# Designing a minibinder for a Streptomycetaceae anti-sigma factor antagonist

The target was an anti-sigma factor antagonist from Streptomycetaceae.

Target sequence: MPSPPIIVRSTVADRAAVISVAGELDMETAPELRLAVSACLQQGPRSLSIDLSRVSFCDCSGLNALLRARRLTAEAGVRLRLLCPRPQLLALLANSDTAHCFTITRPGALPSLGHLVRPAHPPLQRRAG

Starting binder: DFDVEFLIEVFKRQKRKFKKYLKKGKLSPENIIFTKKLLKRLKKAIKKALGLDFDDDDEEEEEEEA

Here is the predicted structure of the unmutated complex.
Amino acid sequence: MPSPPIIVRSTVADRAAVISVAGELDMETAPELRLAVSACLQQGPRSLSIDLSRVSFCDCSGLNALLRARRLTAEAGVRLRLLCPRPQLLALLANSDTAHCFTITRPGALPSLGHLVRPAHPPLQRRAG
Amino acid sequence: DFDVEFLIEVFKRQKRKFKKYLKKGKLSPENIIFTKKLLKRLKKAIKKALGLDFDDDDEEEEEEEA
Repeated sequence: MPSPPIIVRSTVADRAAVISVAGELDMETAPELRLAVSACLQQGPRSLSIDLSRVSFCDCSGLNALLRARRLTAEAGVRLRLLCPRPQLLALLANSDTAHCFTITRPGALPSLGHLVRPAHPPLQRRAG
Repeated sequence: DFDVEFLIEVFKRQKRKFKKYLKKGKLSPENIIFTKKLLKRLKKAIKKALGLDFDDDDEEEEEEEA
């Protein structure tokens, strides 16, 4: 049974950093995310988005890497967004009481959280506090 | 329904990963506490979704609260 490799790709353009993660985010692969976050932050971006739409599994080690990213971006004054976490990660965030730590953007999410999008209501999820 | 089956799958996989990494001795104390709390909350969510009217499970858990 092959372990799917994690794929971490990052770009920084116009001071907006984006990290795309695909595969399983766990203790063995979380260091790759942590390295990508650090590398992006060294470029001095104003924002960092982590695209989680292709993360099929995340465990607590993966979640800790995300929480570390939150701490590092906050210390650097960089706005962090988590993009499109799949249901498995959403279940972790909800059941670890950490969803409020993040600004989460969902694809076509229910309008119950942030009805005001850019045209009329941005689909931004605020940190619950 | 499938939420319960989904939560059970999440719980099982989290528990399996936790046991694996705990055996390796690679988890920080904070991660261990965090993971145990997550597993407990997932188990509670599963019990709630299953209609948790188990004979003594309410009494066992509520002992700490009461």

All structures and binding changes described here were computed, not measured.

## Trial 1: Q14M and Y21S

Both replacements fell in the binder's first helix. Q14 touched the target's F57, D59 and L92 and hydrogen-bonded to its C58 backbone, while Y21 lay against its M27 and E28. The pair was predicted to impair binding severely, and no reliable pose emerged. Losing the bonding amide, the aromatic ring or both could explain this.

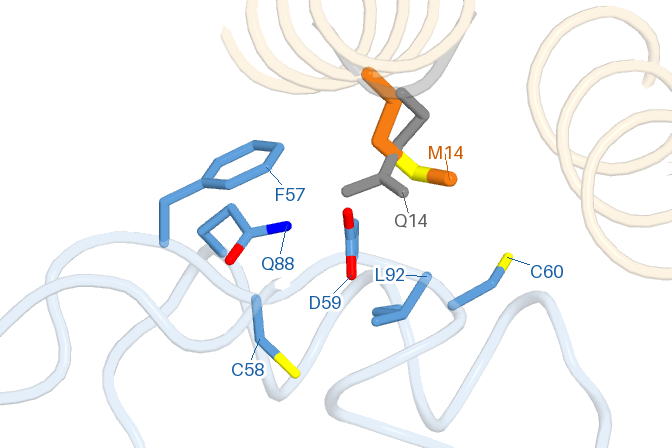
Q14M near target F57, C58 and D59, with the old side chain gray, the new one orange and target residues blue. The close-ups each come from a single predicted structure, whose polar contacts are dashed; the description keeps to bonds found in a majority of the models.

## Trial 2: L38E and R41E

In the second helix, L38 rested on the target's C60, L92, N95 and S96, and R41 hydrogen-bonded to the N95 backbone. With glutamate at both positions, the design ranked far lower and could not be placed reliably. Glutamate probably suited neither role: its charge is costly to bury, and it cannot donate arginine's hydrogen bond.

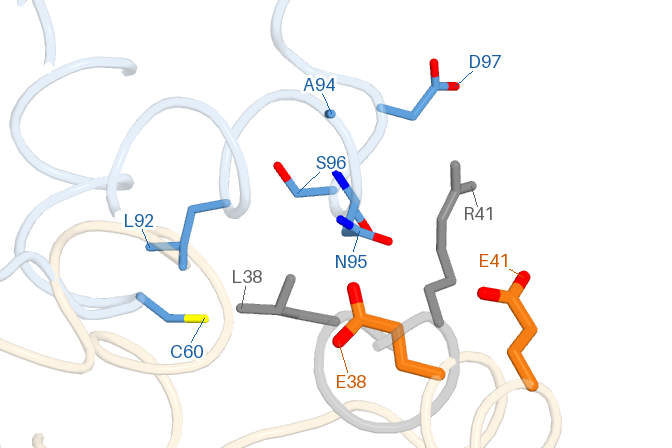
L38E and R41E near target C60, L92 and N95, laid onto the earlier design's pose.

## Trial 3: R41Y

Tyrosine alone replaced R41, the neighbor of target N95. The variant was expected to be a much weaker binder, and its pose was uncertain. A rigid ring may have been a poor substitute for a long, flexible, positively charged side chain.

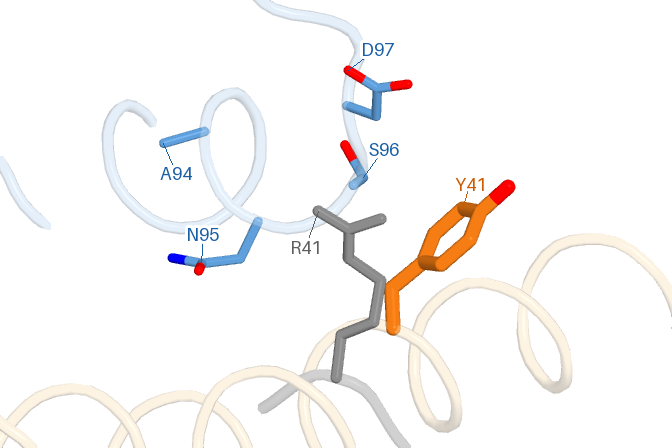
R41Y beside target A94, N95, S96 and D97.

## Trial 4: T35F and L38V

In the second helix, T35 and L38 both touched target C60, with L38 also reaching L92, N95 and S96. Replacing them together was predicted to improve binding, and this design became the current lead.

F35 covered the target's D59 and C60, while the shorter V38 kept C60 and S96. Binder Q14 left target F57 but gained a hydrogen bond to the C60 backbone, and binder Y21 and N31 bonded to target D59 and N64, respectively. Redistributing bulk may have seated the binder better, though neither replacement can be credited alone.

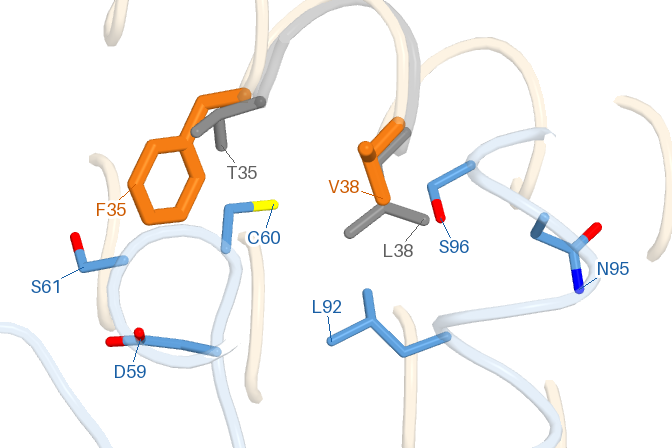
L38V and T35F near target D59, C60, L92 and S96.

## Trial 5: F2I

F2, in the binder's opening loop, lay against the target's P87, L90 and A91. Isoleucine there was inferior by the score. It made no lasting contact, suggesting that this nonpolar patch called for the ring's reach and breadth.

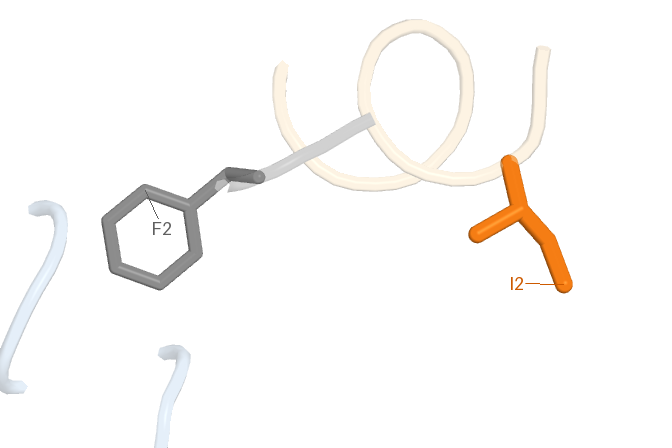
F2I, with the old binder laid onto the new pose and no target residue close enough to draw.

## Trial 6: K26V and V38M

K26, in the loop between the first two helices, touched target M27, and V38 touched target C60 and S96. The double replacement ranked below the current lead. V26 kept its contact, but M38 traded S96 for L92, and binder F34 also lost S96. The longer methionine may have disturbed the local fit, although K26V could share the blame.

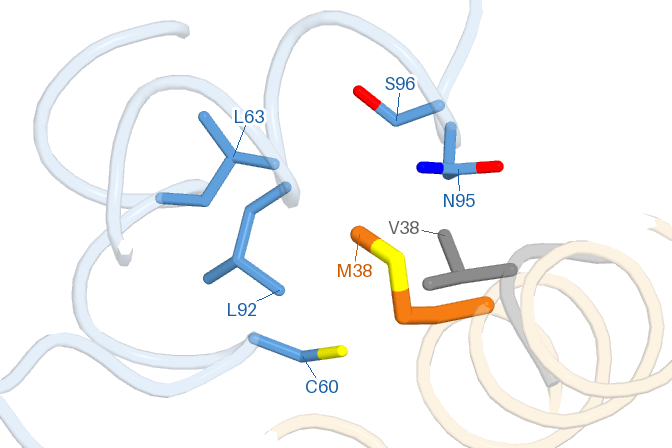
V38M among target C60, L63, L92 and S96.

## Trial 7: R13L

From the first helix, R13 formed a salt bridge with target E24 and leaned on F57. Leucine was predicted to destabilize the complex. It still met F57, so the likely cost in this setting was losing the charge pair with nothing gained in return.

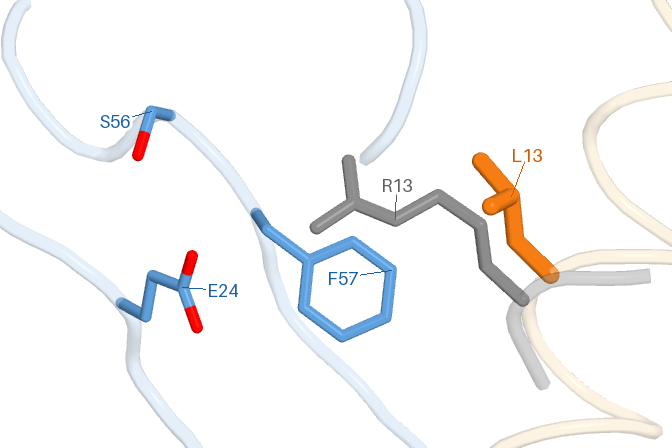
R13L near target E24, S56 and F57.

## Trial 8: F6Y

F6, early in the first helix, sat against the target's P87 and Q88. Adding a hydroxyl made the design far inferior by the score. Y6 kept both neighbors and gained a hydrogen bond to the Q88 backbone, but binder F34 lost target S96 and binder R41 lost its bond to N95. Accommodating the larger side chain may have shifted the second helix.

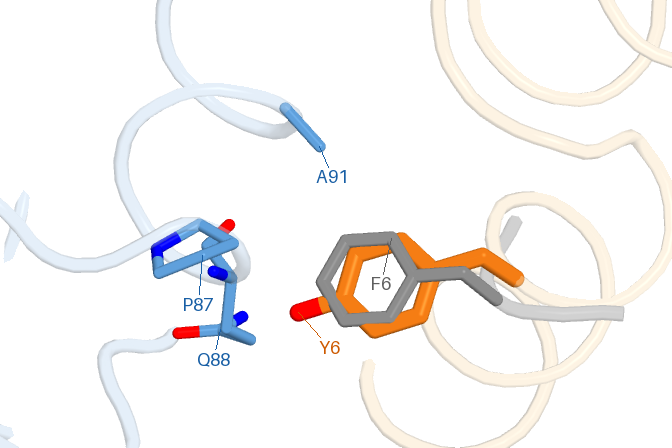
F6Y beside target P87, Q88 and A91.

## Trial 9: R13I and Q14N

R13 paired with target E24 and touched F57, while Q14 touched D59 and bonded to the C58 and C60 backbones. This variant was expected to bind much more weakly. I13 kept only F57, and N14 lost the C58 bond, plausibly because asparagine is shorter. Binder F35 gained target S61, but binder R41 lost its bond to N95.

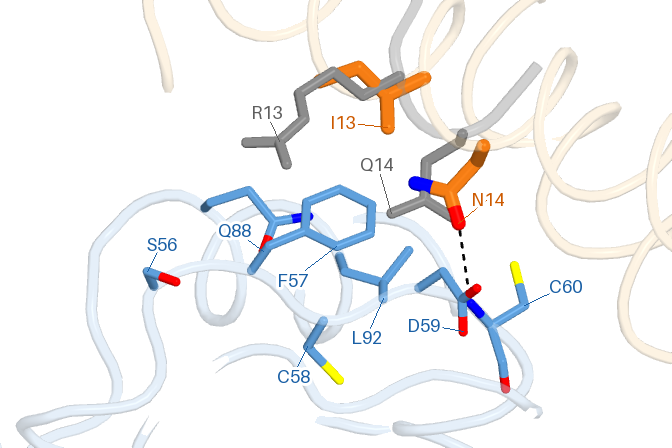
Q14N and R13I near target F57, C58, D59 and C60.

## Trial 10: F6L

Leucine replaced F6, whose ring met the target's P87 and Q88. The change was predicted to stabilize the complex and was carried into the current lead. L6 kept only P87, but binder V10 now reached Q88, and binder F2 exchanged P87 for A94. A smaller side chain seemingly let its neighbors settle, which would also fit tyrosine's poor showing.

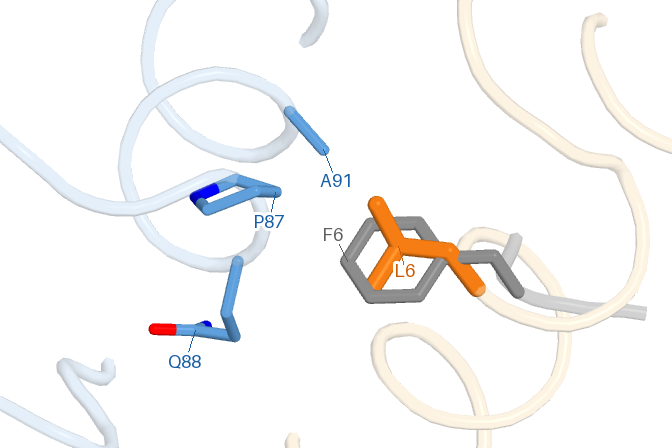
F6L beside target P87, Q88 and A91.

## Trial 11: E59D

The binder's E59, in a loop of its acidic tail, had no lasting contact with the target. Shortening it to aspartate left the ranking about level, and the current lead stood. The new residue also stayed clear, so little was probably at stake.

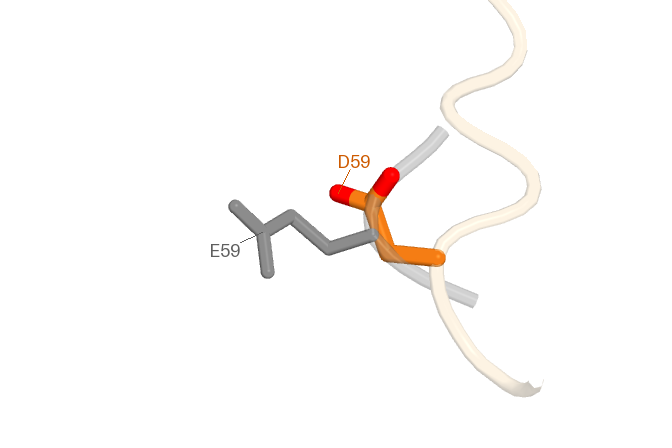
Binder E59D, with no target residue close enough to draw.

## Trial 12: K37R and R41Y

In the second helix, K37 grazed the target's S96 and D97, while R41 touched N95 and D97 and bonded to the N95 backbone. Together, the replacements were predicted to impair binding. R37 made no stable contact, and Y41 lay along N95, S96 and D97 without the hydrogen bond. As in trial 3, tyrosine seemed unable to supply arginine's polar chemistry.

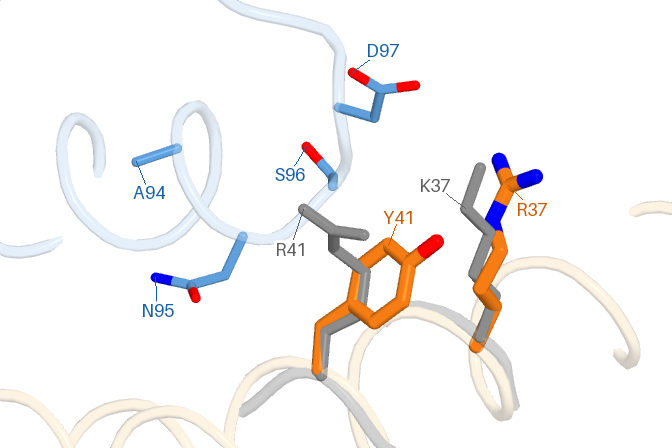
R41Y and K37R near target N95, S96 and D97.

## Trial 13: R13G, N31L and F34M

R13 paired with target E24 and touched F57. In the second helix, N31 hydrogen-bonded to target N64, and F34 spread over C60, L63, N64, L67 and S96. The triple replacement ranked higher and became the current lead.

G13 only brushed F57, L31 rested on N64, and M34 kept C60, L63 and N64. Binder V38 gained target L92. Flexible methionine and nonpolar leucine may have fitted the target's helix well enough to outweigh the lost polar bonds. The salt bridge was thus dispensable here, but nothing showed that glycine itself helped.

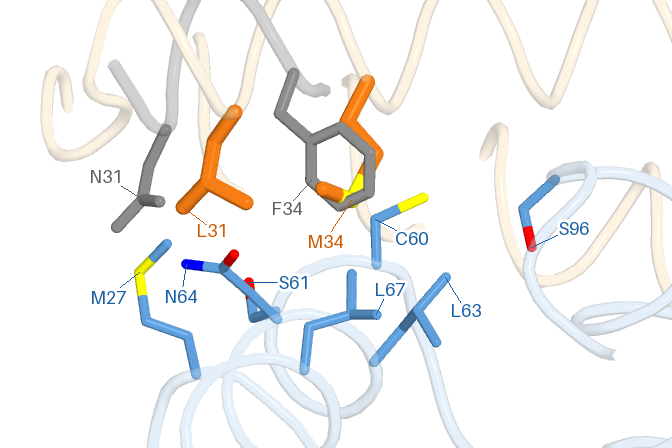
F34M and N31L near target C60, L63, N64 and L67.

## Trial 14: K20R, K37Y and L42N

K20, in the first helix, skimmed target E28. In the second, K37 skimmed S96 and L42 rested on N95. The variant was predicted to destabilize the complex greatly, and it had no dependable pose. Asparagine may have removed useful nonpolar surface or weakened the helix, but the effects could not be separated.

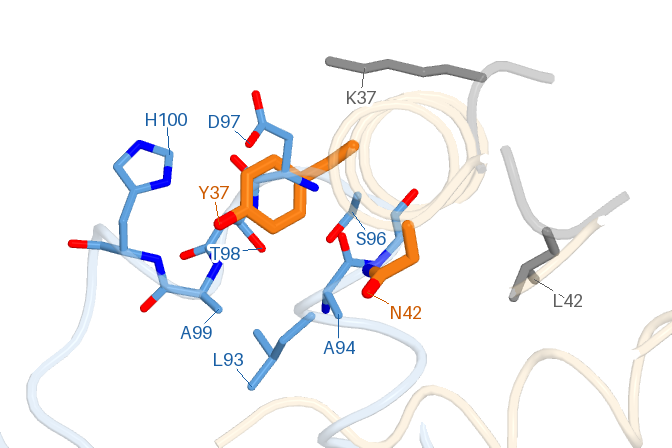
K37Y and L42N near target N95, S96 and D97, laid onto the earlier design's pose.

## Trial 15: L52M

L52 sat in the loop after the second helix, without lasting target contact. Methionine left predicted binding essentially unchanged and was not kept. It too stayed off the target, and although binder M34 lost target N64, that contact apparently mattered little.

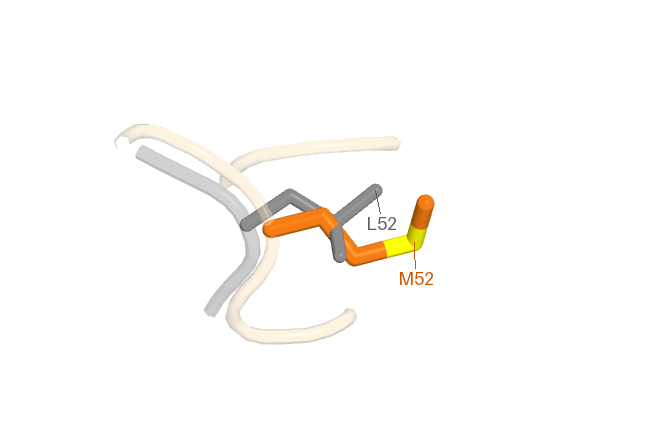
L52M, with no target residue close enough to draw.

## Trial 16: I32E and E63L

Neither I32, in the second helix, nor E63, in the third, steadily engaged the target. The variant ranked about even with the current lead, which remained in place. Neither new residue engaged it either, likely explaining the tie. Binder L31 shifted from target N64 to C60 and S61, and binder M34 lost N64.

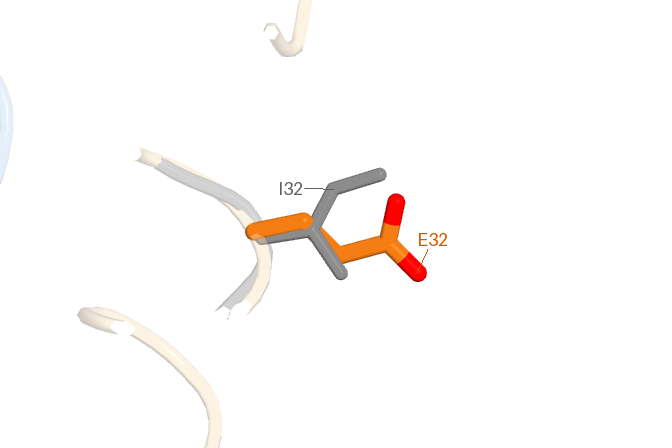
I32E, with no target residue close enough to draw.

## Trial 17: Q14P

Proline replaced Q14, which bonded to the target's C58 and C60 backbones and touched D59. The design ranked far lower, with no trustworthy pose. Proline lacks the side-chain amide and tends to kink helices, so it probably harmed both contact and fold.

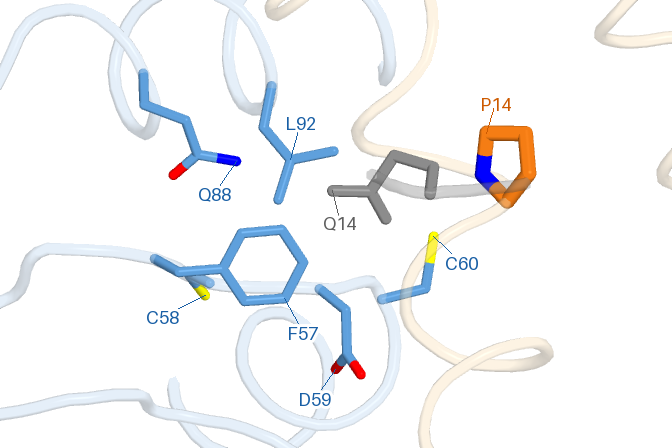
Q14P near target C58, D59 and C60, laid onto the earlier design's pose.

## Trial 18: F2H, L6F and F35L

F2 covered the target's L90, A91 and A94, L6 touched P87, and F35 covered D59 and C60. This combination was expected to be a far weaker binder.

H2 lost steady contact, F6 met P87 and Q88, and L35 kept only C60. Binder V10 gained target A91, but binder Q14 lost its bond to C60, and binder Y21 its bonds to M27 and D59. Reversing F6L likely contributed, and the other replacements may have loosened the fit further.

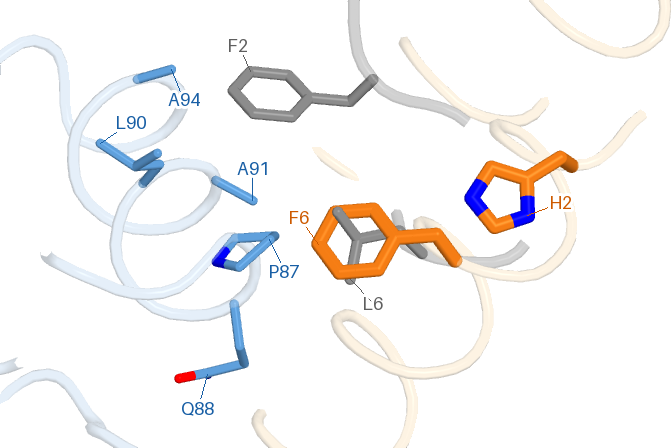
L6F and F2H near target P87, Q88, L90, A91 and A94.

## What this target wants from a binder

The best design overall came from trial 13 and carried F6L, R13G, N31L, F34M, T35F and L38V. It ranked far above the start, with a confidently predicted interface.

Final binder: DFDVELLIEVFKGQKRKFKKYLKKGKLSPELIIMFKKVLKRLKKAIKKALGLDFDDDDEEEEEEEA

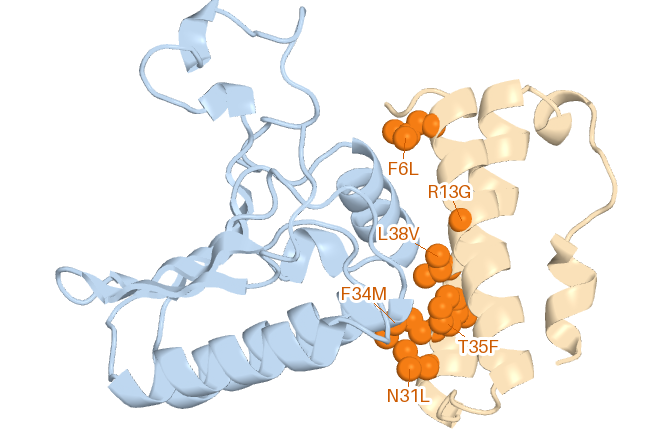
The final complex, with the target pale blue, the binder pale orange and side chains that differ from the start as orange spheres.

The predictions favored nonpolar cover around target C60, supplied by binder M34, F35 and a compact V38, with L31 nearby on target N64. These arrived in groups, so their individual worth remained uncertain. Along the target's P87 to A94, the preference was for phenylalanine at binder position 2 and leucine at 6.

Polar anchors completed the modelled interface. Binder Q14 bonded to the target's C58 and C60 backbones, and every variant replacing it ranked far lower. Binder Y21 bonded to target M27 and D59, while binder K17 and K24 paired with target D26 and E28, respectively, though neither lysine was varied. Beside target N95, the predictions favored keeping binder R41 and L42.

They argued against aromatic bulk at binder position 6, isoleucine at 2, proline at 14, tyrosine at 41, and glutamates at 38 and 41 together. Removing R13 on its own was also unfavorable when leucine took its place. Replacements away from the interface made little predicted difference.